Scientist: The target is the intracellular proteinase inhibitor BsuPI domain-containing protein from Bacillaceae.

Target sequence: MGLEAKLTYSESGPDSVMLHFVVENNSDASEMVTFRSGQRYDYILYRDGVRIEQFSEGKMFTMIYEEIMVEPGQELSFDIPLKDLQPGRHKVIVWLADSAWPGVRDRLEFDI

Starting minibinder: DDFFAEFVRKLRAKGLRKESIYDVLMQVYRENRLTEEQLRELFPEVRSFVLANLDMSEAEVDRMLRDYLPFFMELARDEAQ

Computed backbone of the complex, before any changes:
Amino acid sequence: MGLEAKLTYSESGPDSVMLHFVVENNSDASEMVTFRSGQRYDYILYRDGVRIEQFSEGKMFTMIYEEIMVEPGQELSFDIPLKDLQPGRHKVIVWLADSAWPGVRDRLEFDI
Amino acid sequence: DDFFAEFVRKLRAKGLRKESIYDVLMQVYRENRLTEEQLRELFPEVRSFVLANLDMSEAEVDRMLRDYLPFFMELARDEAQ
Repeated sequence: MGLEAKLTYSESGPDSVMLHFVVENNSDASEMVTFRSGQRYDYILYRDGVRIEQFSEGKMFTMIYEEIMVEPGQELSFDIPLKDLQPGRHKVIVWLADSAWPGVRDRLEFDI
Repeated sequence: DDFFAEFVRKLRAKGLRKESIYDVLMQVYRENRLTEEQLRELFPEVRSFVLANLDMSEAEVDRMLRDYLPFFMELARDEAQ
């Protein structure tokens, strides 16, 4: 596997967090990421086992095609704001918006 | 409900392109909140259709679906909790 995902977060307010989704090429070969729209990632957010939202649901993305070559040791980084969170145990699953890389995903849990 | 028929209809509307298979699967999964059992029933039908109608080798199709099924199963499993 050439590309690997790492998901972390930081608190950005009393009811908000910033997710840090990092995709790194941990191989010795260049890897291509292809975005077929303005969408870079997607996520599903849960609170206390109940699905709250999916990032892409109901959104329109520009139809901009982009190919990015990720060289060995290089990263793609995405900051993903989650705002207006209700109290509870949250779980979020984030994945790269490139269907050639379905394994480039990560998850985490946090409390609000 | 015939989720395979829905998959075929949506994929045809997108021009039967292999680049659209993932997005169509995601749409069918999301709109119907497919269970693990339903996904296991759907994927073999998707395989047969793709092999018969798209310009993809058996190895290519099997690799694609081998990558996709665990991810969708994970999503379905999380939804059921």

None of these binders has been made or assayed, so all structures and binding effects are predictions.

What does p.Tyr68Ile do in the binder's fourth helix?

Colleague: The starting design has no reliable placement on the target, so Tyr68's partners are unknown. Predicted affinity falls. The variant cannot be placed reliably either, so contacts offer no explanation.

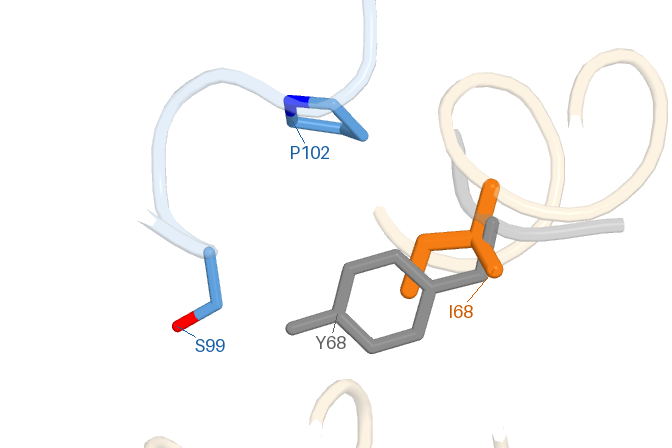
Close-up of p.Tyr68Ile, with the old side chain gray, the new one orange and target residues Ser99 and Pro102 blue. Dashes in these pictures mark polar contacts in a single prediction; the text follows the consensus of the predictions, so the two can differ.

Scientist: What about p.Glu79Trp in the same helix?

Colleague: Glu79 has no assignable contacts. The replacement is predicted to be deleterious. It trades a negative charge for a bulky ring, but docking stays too uncertain to say which matters.

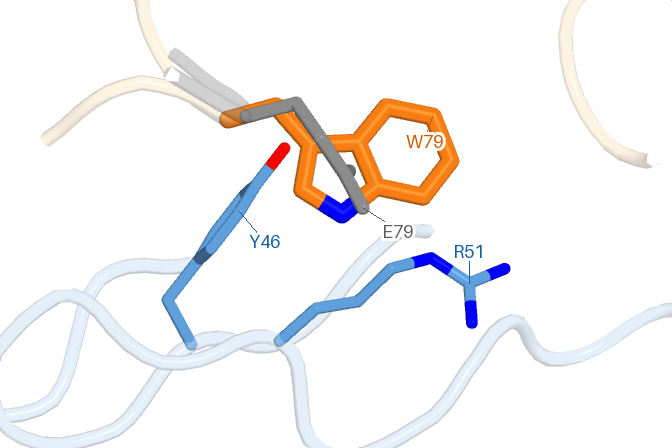
Replacement p.Glu79Trp with target Tyr46 and Arg51.

Scientist: And p.Phe71Met, also in helix 4?

Colleague: Phe71's partners are likewise unclear, and predicted binding is reduced. The pose remains unresolved, though flexible methionine may be a poor substitute for a rigid ring.

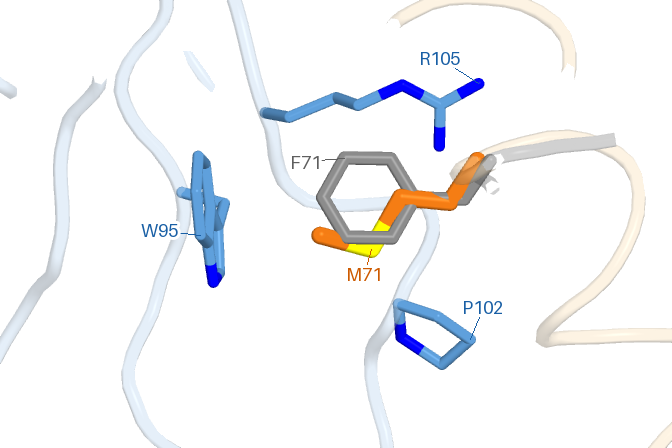
Replacement p.Phe71Met with target Trp95, Pro102 and Arg105.

Scientist: How does p.Arg33Asn fare, in a binder loop?

Colleague: What Arg33 touches is uncertain. Predicted affinity is lower with the shorter, neutral side chain, and no dependable pose shows why.

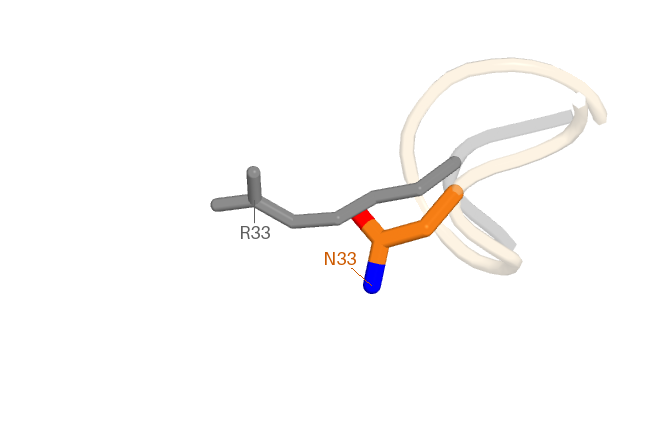
Replacement p.Arg33Asn, with the old binder overlaid on the new pose and no target residue near enough to draw.

Scientist: What happens with the charge reversal p.Glu74Lys in helix 4?

Colleague: Glu74's contacts are also undefined. Lysine is predicted to destabilize the complex, whose geometry remains unclear. The start is still the best design so far.

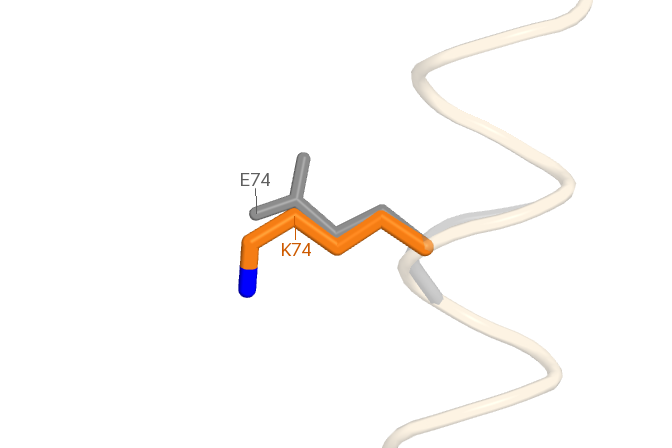
Replacement p.Glu74Lys, with the old binder overlaid on the new pose and no target residue in range.

Scientist: And p.Arg30Asn, in helix 2?

Colleague: Arg30 has no established partners. Predicted affinity rises, and this becomes the best design so far. The binder now adopts a credible pose, with Asn30 hydrogen-bonding to Arg51 and Gln54 in the target's strands. An amide can both donate and accept hydrogen bonds, and probably suits Arg51 better than another positive charge does.

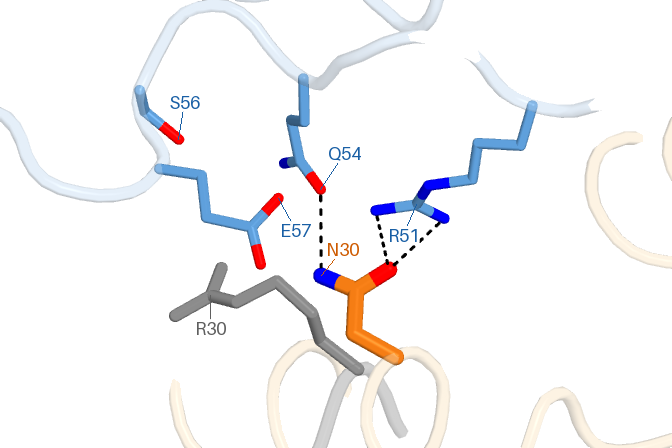
Replacement p.Arg30Asn with target Arg51, Gln54, Ser56 and Glu57.

Scientist: With Asn30 in place, what does p.Phe71Gln do?

Colleague: Phe71 rests against target Ile93, Trp95 and Arg105. Predicted affinity falls sharply, and the binder loses its defined placement. A polar amide probably cannot cover this largely nonpolar patch as the ring does.

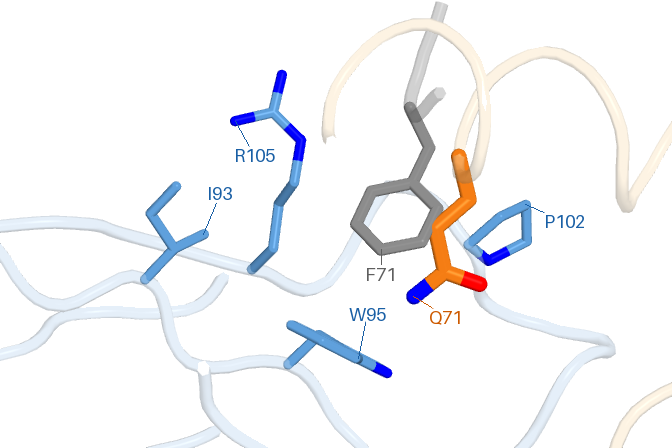
Replacement p.Phe71Gln with target Ile93, Trp95, Pro102 and Arg105.

Scientist: What about p.Pro70Asp in helix 4?

Colleague: Pro70 only grazes target Arg105. Predicted binding is improved, so Asp70 is kept. It too makes only marginal contact with Arg105, while binder Arg17 now approaches the similarly charged target Arg36. Those contacts hardly explain the gain. Removing proline may steady the helix, and an acid may suit the positive surroundings.

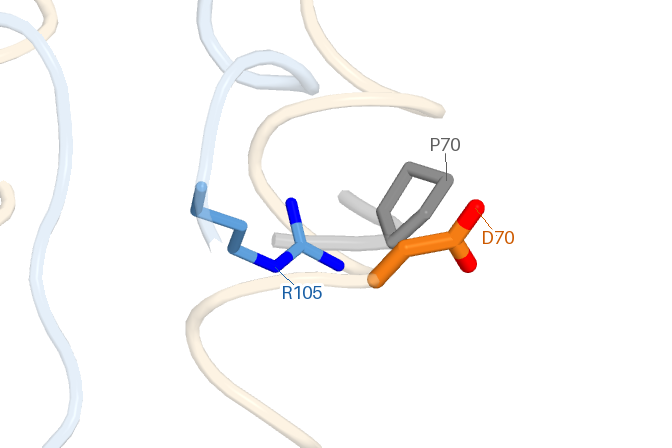
Replacement p.Pro70Asp with target Arg105.

Scientist: Back in the loop, how does p.Arg33Gln fare?

Colleague: Arg33 lies against target Arg51 despite their like charges. The replacement is predicted to be deleterious. Gln33 makes no lasting target contact, suggesting that arginine's reach and packing outweigh the repulsion. That would fit the asparagine result too.

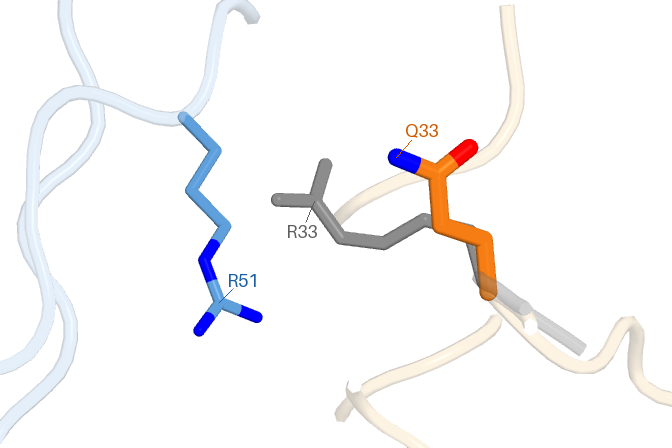
Replacement p.Arg33Gln with target Arg51.

Scientist: What does p.Phe71Gln do now that the binder carries Asp70?

Colleague: Here Phe71 contacts target Trp95 and Arg105. Predicted affinity is much lower. Gln71 keeps Arg105 but loses Trp95, and a new contact between binder Asp78 and target Ile93 does not compensate. Lost aromatic packing is the likely cost.

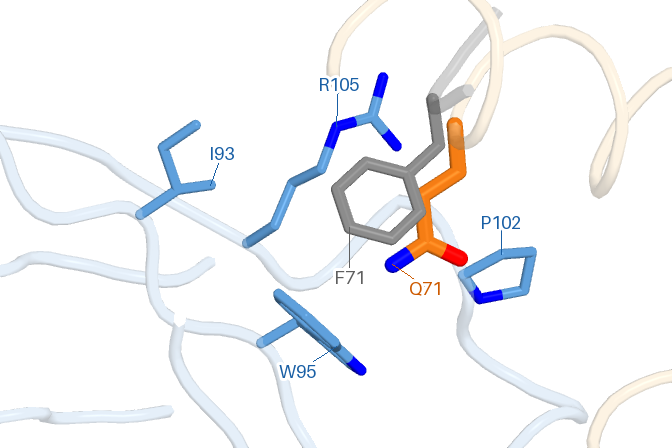
Replacement p.Phe71Gln with target Ile93, Trp95, Pro102 and Arg105.

Scientist: And p.Asp78Gly, near the end of helix 4?

Colleague: Asp78 sits against target Tyr46 and Lys91 and forms salt bridges with Lys91 and Arg107. Predicted affinity is higher, making this the best design so far. Gly78 merely brushes target Tyr46, Gly49 and Lys91, but binder Glu74 now meets target Ile93, and binder Leu75 gains a backbone hydrogen bond to target Tyr46. Removing the side chain may let the helix settle into a fit worth more than the salt bridges.

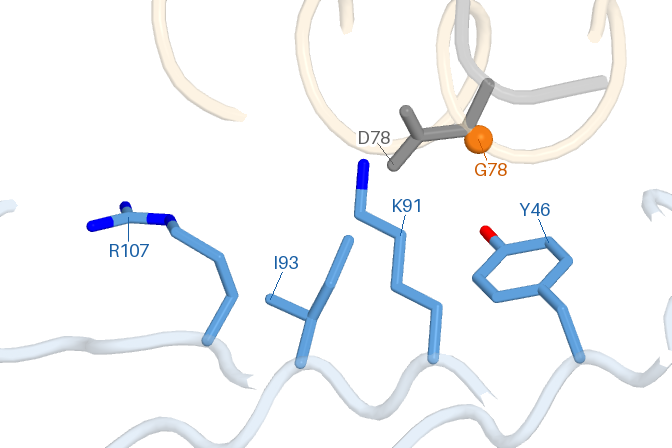
Replacement p.Asp78Gly with target Tyr46, Lys91, Ile93 and Arg107.

Scientist: Earlier in that helix, what follows from p.Asp67Phe?

Colleague: Asp67 touches Pro102 in a target loop. Predicted binding is greatly reduced. Phe67 retains that contact and adds target Met1, so the contacts alone do not explain the loss. The site may prefer an acid to a bulky hydrophobic group.

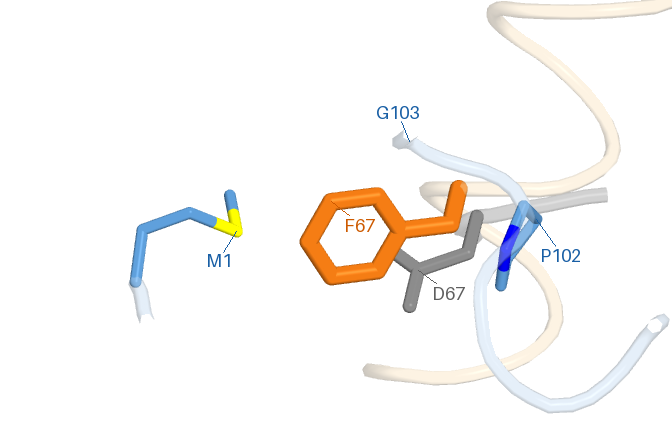
Replacement p.Asp67Phe with target Met1, Pro102 and Gly103.

Scientist: How about p.Glu74Asn?

Colleague: Glu74 leans on target Ile93 and forms salt bridges with target Arg105 and Arg107. Predicted affinity falls steeply. Asn74 only touches Arg105. Binder Asp70 gains a salt bridge to Arg105 and binder Phe71 reaches target Pro102, but binder Asp67 loses Pro102 and binder Leu75 loses its hydrogen bond to target Tyr46. Glutamate's charge pairing probably holds the helix in position.

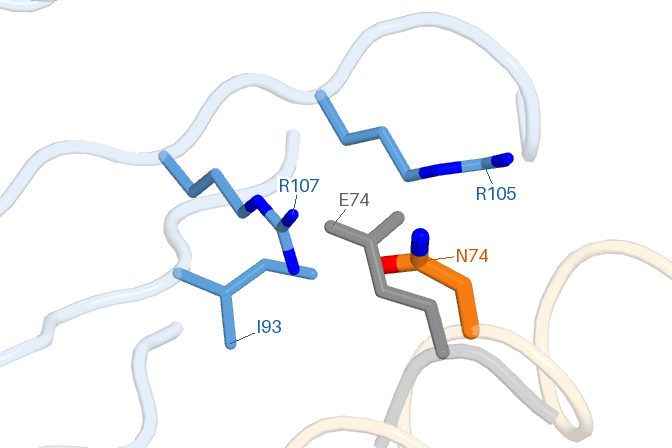
Replacement p.Glu74Asn with target Ile93, Arg105 and Arg107.

Scientist: And p.Glu74Gln, which preserves the side chain's length?

Colleague: Glu74 starts with the same Ile93 contact and salt bridges. Glutamine is predicted to destabilize the complex severely, and no trustworthy pose remains. Together with asparagine and lysine, this points to a need for negative charge.

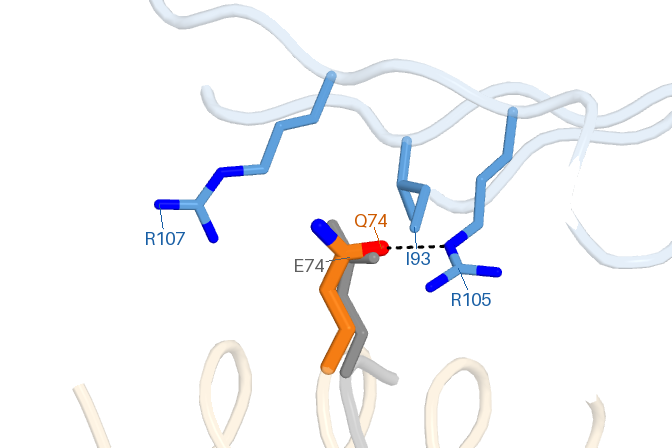
Replacement p.Glu74Gln with target Ile93, Arg105 and Arg107.

Scientist: How does p.Phe71Gln fare with Gly78 present?

Colleague: Phe71 still lies against target Trp95 and Arg105. Predicted affinity is again far lower. Gln71 retains only Arg105, and binder Glu74 loses target Ile93, although binder Tyr68 gains packing against target Ser99. The ring appears important in each background.

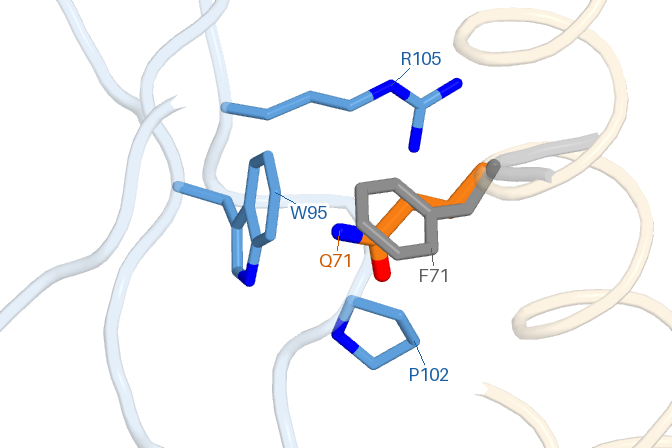
Replacement p.Phe71Gln with target Trp95, Pro102 and Arg105.

Scientist: What does p.Asp67Glu do?

Colleague: Asp67 contacts target Pro102. The replacement is predicted to be beneficial and is kept. Glu67 has the same partner, so the reason is uncertain. Its extra methylene may fit better against the proline while preserving the charge that phenylalanine removes.

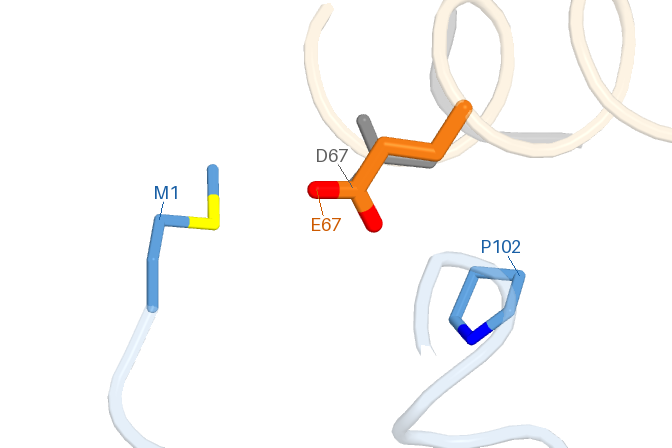
Replacement p.Asp67Glu with target Met1 and Pro102.

Scientist: Which variant is best overall?

Colleague: The one combining p.Arg30Asn, p.Asp67Glu, p.Pro70Asp and p.Asp78Gly. Its predicted affinity is far higher than the starting design's, and its interface is modelled with confidence.

Its sequence: DDFFAEFVRKLRAKGLRKESIYDVLMQVYNENRLTEEQLRELFPEVRSFVLANLDMSEAEVDRMLREYLDFFMELARGEAQ

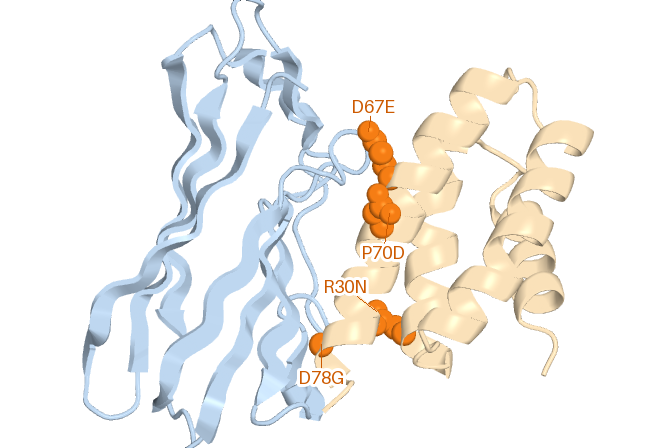
The final complex, with the target pale blue, the binder pale orange and side chains that differ from the start as orange spheres.

Scientist: What does this target want from a binder?

Colleague: The predictions favor nonpolar packing around target Trp95, supplied by binder Met26, Phe71 and Leu75, with Leu75 also covering target Ile44 and Ile93. Around that core, binder Tyr22 hydrogen-bonds to Trp95, binder Tyr68 to the backbone of target Ser99, and binder Glu79 rests against target Tyr46 and Arg51. No variant probes positions 22, 26 or 75.

On the binder, the predictions favor an aromatic ring at 71, glutamate at 74 to pair with target Arg105 and Arg107, and a small amide at 30 for target Arg51 and Gln54. They also prefer arginine at 33, glutamate at 67, aspartate over proline at 70 and glycine over aspartate at 78.

The costliest choices for predicted binding are glutamine at 71, a neutral amide at 74 and phenylalanine at 67. Isoleucine at 68 and tryptophan at 79 are also disfavored, though that evidence comes only from designs with uncertain poses.